Designing a minibinder against a ribosome hibernation promoting factor

The target is a ribosome hibernation promoting factor from a candidate division Zixibacteria bacterium, possibly just one domain of the protein. The site spans its C-terminal helices and nearby strand and loop residues.

Target sequence: MELRITGRRLDLTPEIKDYAETAVAGLDRFFDKIIDTHLILEVEKHRMRAELSVSVHGQQLIAHAETDDLYISIDDVVDKMQRQLKKYNAKMKDYRGMTDEEKKNLAMKLTEEIRENQDQL

The starting binder has 76 residues and meets the site with two helices and their connecting loop.

Starting sequence: SEKERIEAELARLKKQRDFYLNKQKRYLAQIKEAIEDGSSGDYEAFAYLNADHDYHKDLFDKAAKKIKKLEAKLAQ

This is the structural model for those sequences.
Amino acid sequence: MELRITGRRLDLTPEIKDYAETAVAGLDRFFDKIIDTHLILEVEKHRMRAELSVSVHGQQLIAHAETDDLYISIDDVVDKMQRQLKKYNAKMKDYRGMTDEEKKNLAMKLTEEIRENQDQL
Amino acid sequence: SEKERIEAELARLKKQRDFYLNKQKRYLAQIKEAIEDGSSGDYEAFAYLNADHDYHKDLFDKAAKKIKKLEAKLAQ
């Protein structure tokens, strides 16, 4: 897992980098196929913003947090991303146990959803 | 003008929505093919096809929601 950290109106001290790297590295416990991570930290007066982008196969997950404490914002954004990755990982394990009938029913459901959206255009 | 900005944003969003719908269709075709040829037994690959579909469905839904909101603004 590769992590990029960007500071906006914020000096990225070694302390901030080490804290963020440790917090984001914990995400590997929940999904072992993370490709890239990008953490953007921004300070505006008393608002400390963290945005975490995580690239997995074929998509990007994004989480946001804002508090009055930068380290709390980092912890919060990582926690939100952990919840998204847990949901993604749970879906992956669901497919492991699917019967052929369940797969066909899923395909029928998706077909109908696309048709309904297309008809509304 | 504000109206012109909203109309330009609507045009952009409608192109994105259509692109996301076409992506959903492409991944669904691959899902169906994987079921037909038995390669859906590779549960990781099958899960990735479904994740790609679901991702573009979410993007479609978000774009459609924004379009609805902006169209309501123009009607005011």

Every structure and outcome here is a prediction, and none rests on a binding measurement. Each mutant is made from the running best and compared with it. All replacements are in the binder.

What does D54I do to a second-helix aspartate that only grazes the target's K91 and Y95? It brings a large predicted loss, with no reliable pose. Even a light contact may need polar chemistry when a lysine and a tyrosine hydroxyl are nearby.

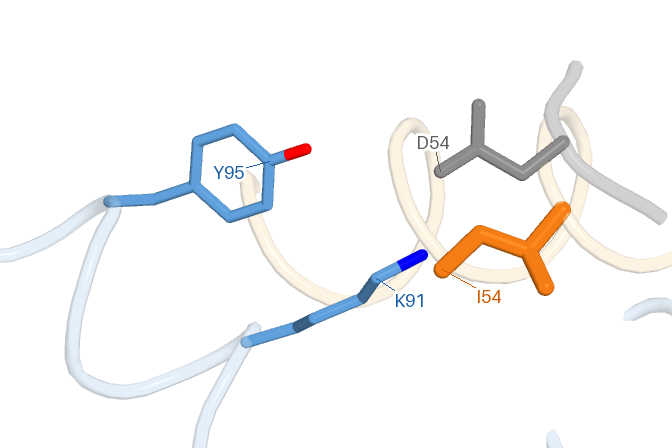
D54I overlaid on the earlier pose by K91 and Y95, with the old side chain gray, the new one orange and target residues blue. The close-ups each come from a single predicted structure, whose polar contacts are dashed; the text counts only contacts that most of the models share.

How does L21I fare, where a first-helix leucine rests on the target's Q118? It scores level with the running best and is not kept. Isoleucine touches the target's I114 and N117 as well as Q118, but the wider contact earns nothing.

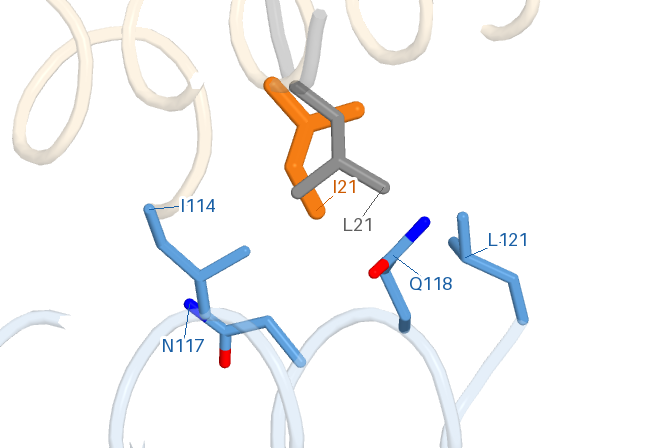
L21I with the target's I114, N117, Q118 and L121.

What about A47I, at a second-helix alanine lying against the target's M92 and Y95? This mutant scores below the running best. Its placement is uncertain, and a branched side chain may be too bulky where the helices approach closely.

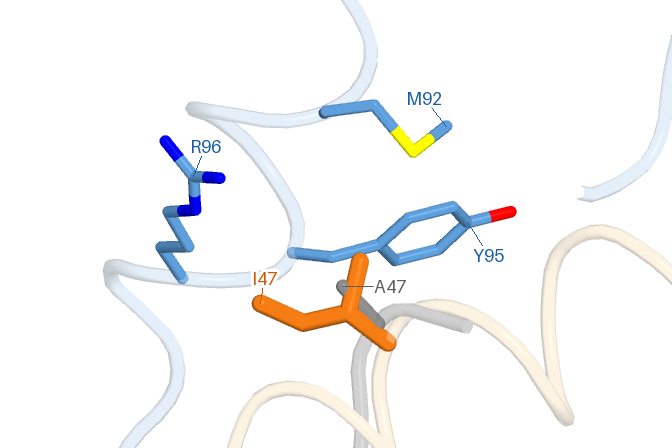
A47I with the target's M92, Y95 and R96.

What happens with L28N, where a first-helix leucine sits against the target's L110, T111 and I114? The predicted loss is large, and no dependable pose emerges. A shorter, polar amide is probably a poor cover for this largely hydrophobic patch.

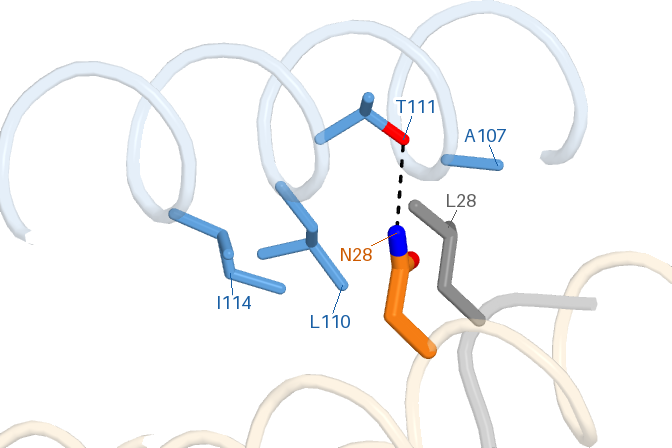
L28N with the target's A107, L110, T111 and I114.

How does F46Y affect a second-helix ring that leans on the target's Y95 and K103? The mutant scores far below the running best and cannot be placed with confidence. Only a hydroxyl is added, so it may lack room or a hydrogen-bond partner.

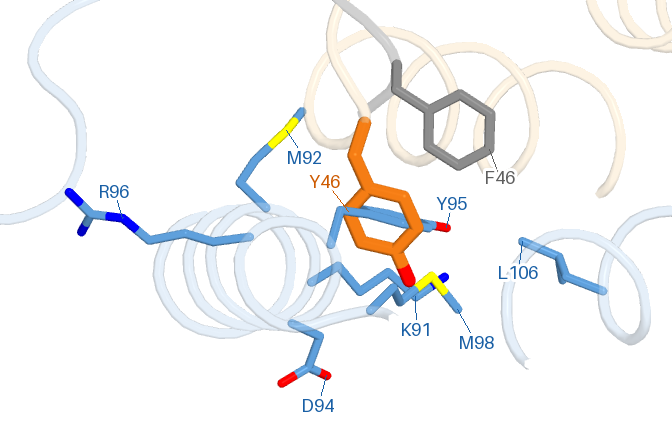
F46Y overlaid on the earlier pose, near the target's M92, Y95, M98 and L106.

What comes of A51S, at a second-helix alanine touching the target's Y88? It gives a large predicted gain and becomes the running best. Serine hydrogen-bonds to the target's Q59 through both side chain and backbone. The binder's D52 also bonds to Q59, its Y55 to the backbone of the target's Q60, and its E44 pairs with the target's R96, while its F46 leaves Y95. The small hydroxyl seems to anchor a polar network along the target's strand.

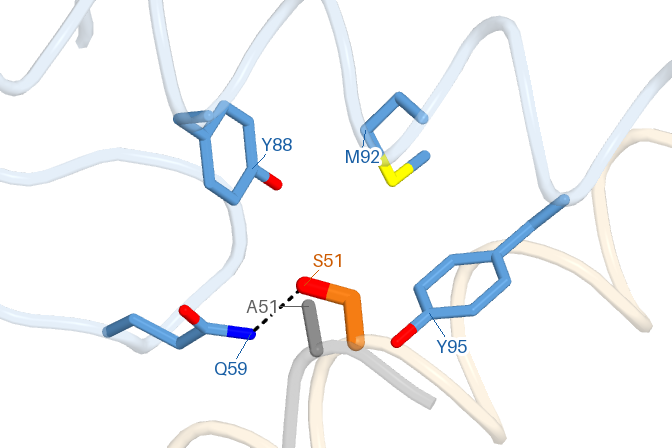
A51S with the target's Q59, Y88, M92 and Y95.

What does H53T do, where a second-helix histidine lies on the target's L110? It scores far below the running best, without a trustworthy pose. Threonine may be too short to cover the leucine, and it is also less suited to a helix.

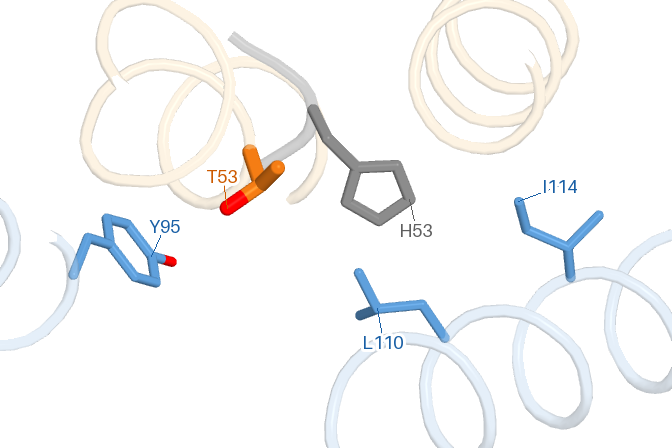
H53T overlaid on the earlier pose, near the target's Y95, L110 and I114.

How does E44K play out, at a second-helix glutamate forming salt bridges with the target's K33 and R96? The result is a large predicted loss. Lysine finds the target's D32, but both original bridges go, as do the bonds from the binder's S51 and D52 to the target's Q59. Reversing the charge likely unsettles this whole stretch.

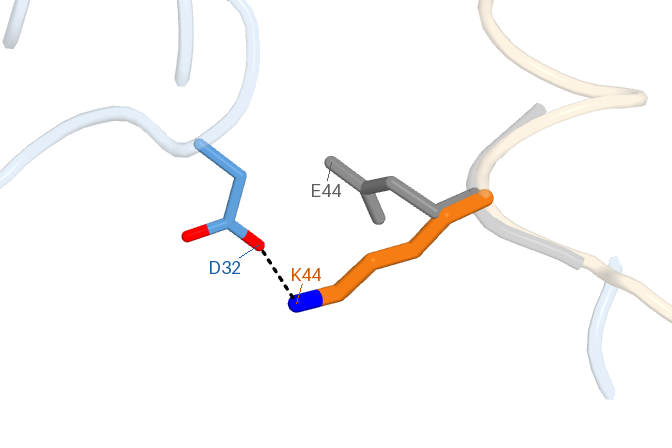
E44K by the target's D32, with the old binder overlaid on the new pose.

And Y43K next door, where tyrosine rests against the target's R96? This scores above the running best and is carried forward. Lysine still lies against R96, and the binder's D52 loses a hydrogen bond to the target's H57. The contacts do not explain the gain.

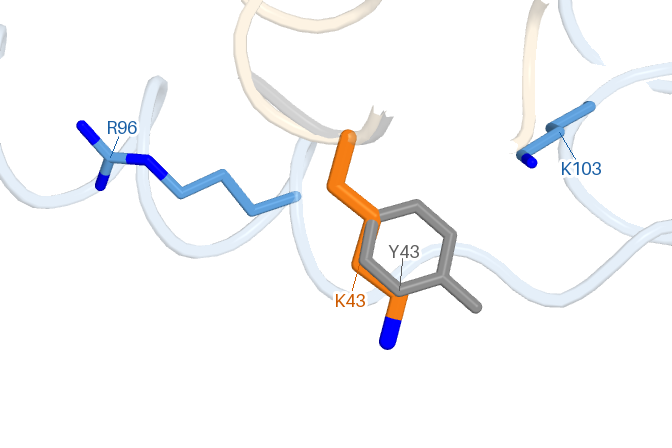
Y43K with the target's R96 and K103.

What about L21A+Q24N+I35L+Y55A? On the first helix, L21 touches the target's Q118, Q24 its I114, and I35 its K103 and K104; on the second, Y55 meets the target's Q59 and Q60 backbone. The predicted loss is large, with no credible pose. Three side chains shrink, which may strip away too much contact, but none can be blamed individually.

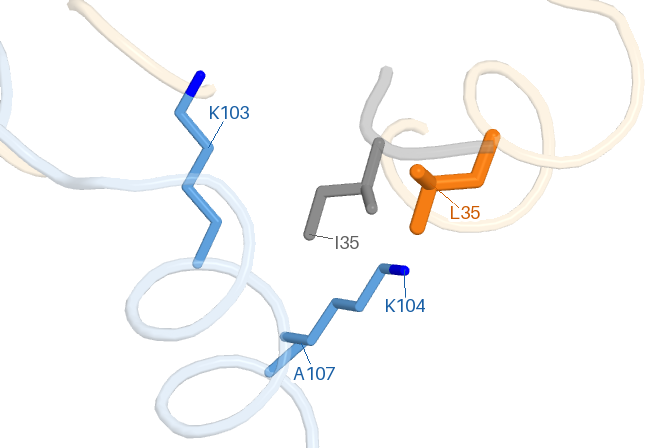
I35L overlaid on the earlier pose, near the target's K103, K104 and A107.

How does K32R+K43H+Y48H+Y55N fare? K32 hydrogen-bonds to the target's T111, K43 touches its R96, Y48 lies on its H57 and M92, and Y55 meets its Q59 and Q60. The mutant scores far below the running best. Most contacts survive, but N55 lacks the bond to the target's Q60 backbone, and the binder's D52 lets go of Q59. A thinner strand network is a plausible cause, though no replacement is isolated.

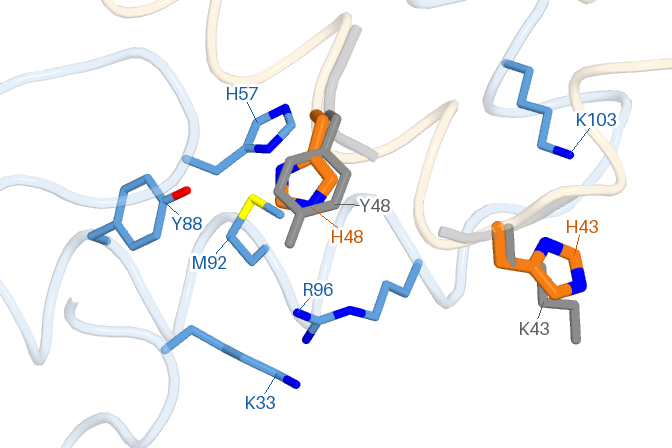
Y48H and K43H with the target's H57, M92 and R96.

What does K57R change, at a second-helix lysine that just brushes the target's E113? The prediction is essentially unchanged, and the replacement is set aside. Arginine forms a salt bridge with E113, and the binder's D54 bonds to the target's Y95. However, arginine also nears the target's positive K91, which may cancel the benefit.

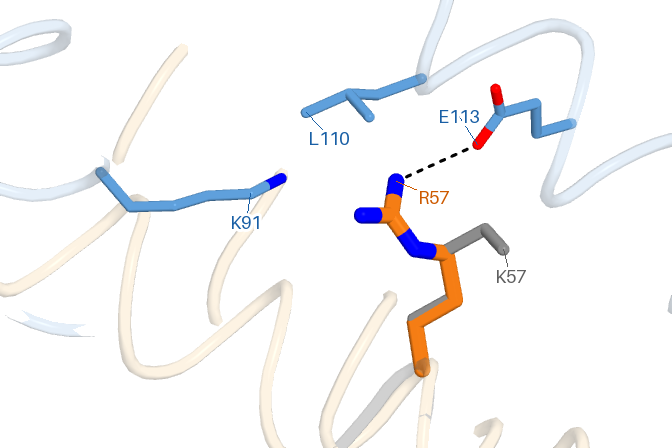
K57R with the target's K91, L110 and E113.

What about Q30K, at a first-helix glutamine with no lasting target contact? It scores about the same and is not kept. Lysine makes no steady contact either, as expected for a position outside the interface.

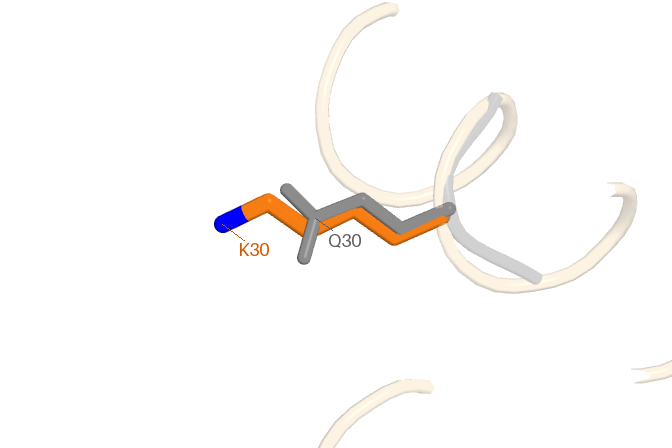
Q30K, with no target residue close enough to draw.

What follows from D52P, where a second-helix aspartate hydrogen-bonds to the target's Q59? A large predicted loss follows. Proline sits against the target's G58 instead, while the binder's S51 loses its backbone bond to Q59 and its S40 loses a bond to the target's K103. Proline removes the carboxylate and probably distorts the helix too.

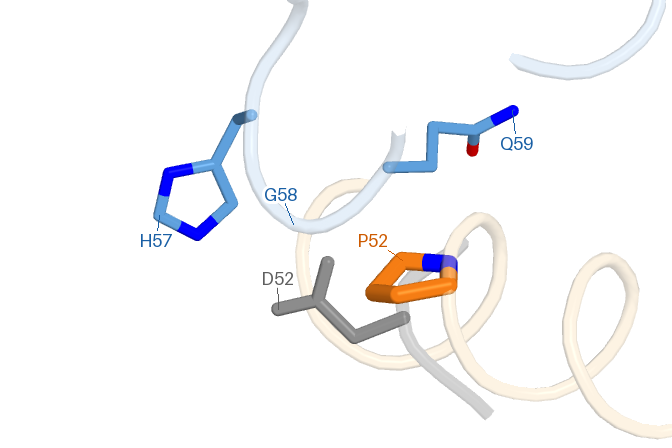
D52P with the target's H57, G58 and Q59.

How does L21F+I31Y+Y48W+N50F do? L21 touches the target's Q118, I31 grazes its L110, Y48 lies on its H57 and M92, and N50 on its Y95. The mutant scores far below the running best. Every new ring reaches more of the target, with F50 spanning Y95, M98, L106 and L110. Yet the binder's Q24 leaves the target's I114, and its S40 loses contacts with K103. The combined bulk may wedge the partners apart elsewhere.

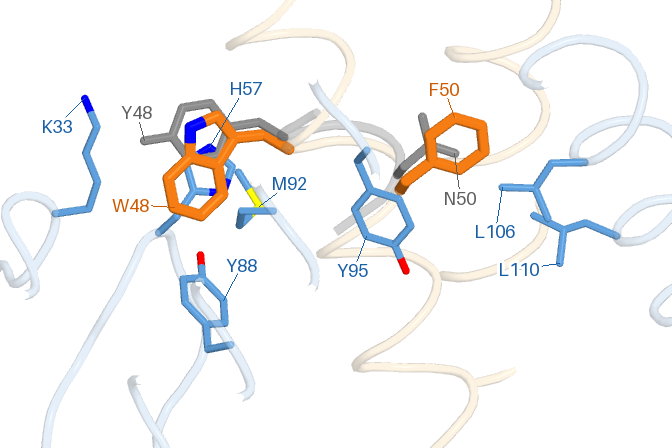
Y48W and N50F with the target's H57, Y88, M92, Y95, L106 and L110.

What happens with K32R+S40Q+F46Y+K57L? K32 bonds to the target's T111, the loop's S40 bonds to its K103, F46 leans on that same lysine, and K57 brushes its E113. The predicted loss is large, and the pose is unreliable. F46Y was costly alone and could account for this, although the others may contribute.

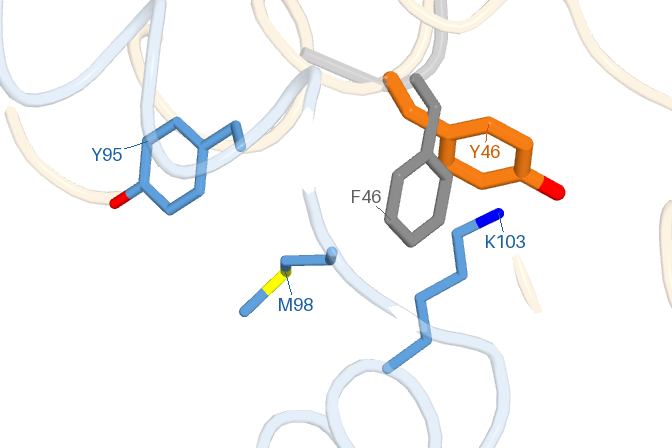
F46Y overlaid on the earlier pose, near the target's Y95, M98 and K103.

What does Y48R do by itself, at the second-helix tyrosine on the target's H57 and M92? It scores level with the running best and is not adopted. Arginine keeps both contacts and bonds to the H57 backbone, while the binder's D54 trades a salt bridge with the target's K91 for a hydrogen bond to Y95. A long side chain can apparently stand in for the ring.

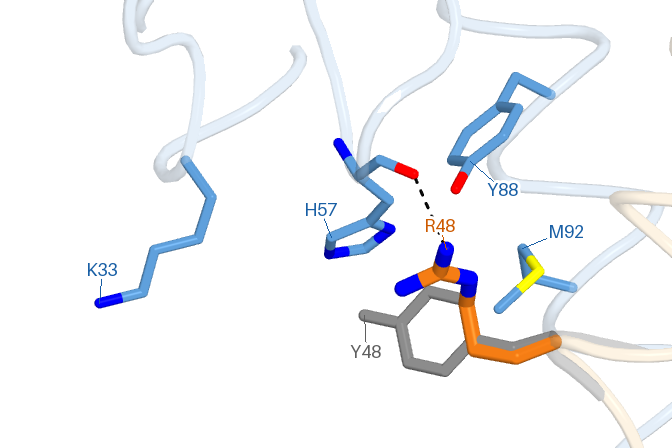
Y48R with the target's K33, H57, Y88 and M92.

And how does D18N+Y48R+N50A+K57R fare? D18, on the first helix, grazes the target's L121, Y48 lies on its H57 and M92, N50 touches its Y95, and K57 brushes its E113. This is a predicted gain, and all four are kept. The arginines repeat their earlier contacts, N18 still grazes L121, and A50 stays on Y95. The binder's L21 reaches the target's L121, its F46 reaches L106 and its D54 bonds to Y95, while its S40 loses a bond to K103. Neither arginine helped alone, so the gain may come from D18N, N50A or the combination.

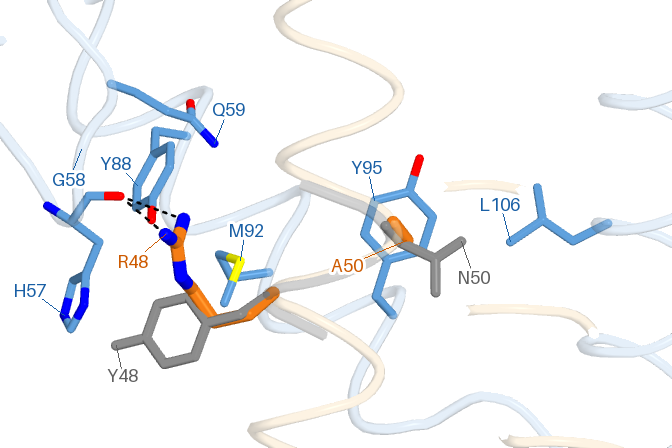
Y48R and N50A with the target's H57, Q59, M92 and Y95.

The best design overall is D18N+Y43K+Y48R+N50A+A51S+K57R, which scores far above the start and has a confidently predicted interface.

Final sequence: SEKERIEAELARLKKQRNFYLNKQKRYLAQIKEAIEDGSSGDKEAFARLASDHDYHRDLFDKAAKKIKKLEAKLAQ

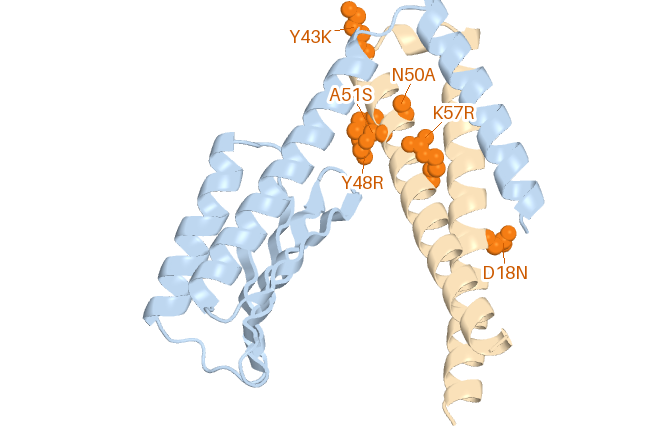
The final complex, with the target pale blue, the binder pale orange and changed side chains as orange spheres.

The predictions favor a binder that combines hydrophobic cover with well-placed polar groups. On the target's helices, they favor leucine at binder position 28 over L110, T111 and I114, phenylalanine at 46 by K103 and L106, histidine at 53 on L110, and a small residue at 47 against M92 and Y95. At the target's strand, they favor serine at 51 and aspartate at 52 bonding to Q59, probably helped by tyrosine at 55 reaching the Q60 backbone. Acidic side chains suit binder position 44, facing the target's K33 and R96, and position 54, facing its K91 and Y95.

Lysine is preferred to tyrosine at binder position 43, while 21, 30, 48 and 57 each tolerate an alternative. The predictions argue against a polar residue at 28, a hydroxyl on the ring at 46, bulk at 47, reversed charge at 44, proline at 52, threonine at 53 and isoleucine at 54. They also disfavor shrinking several contact residues, or adding several large rings, at once.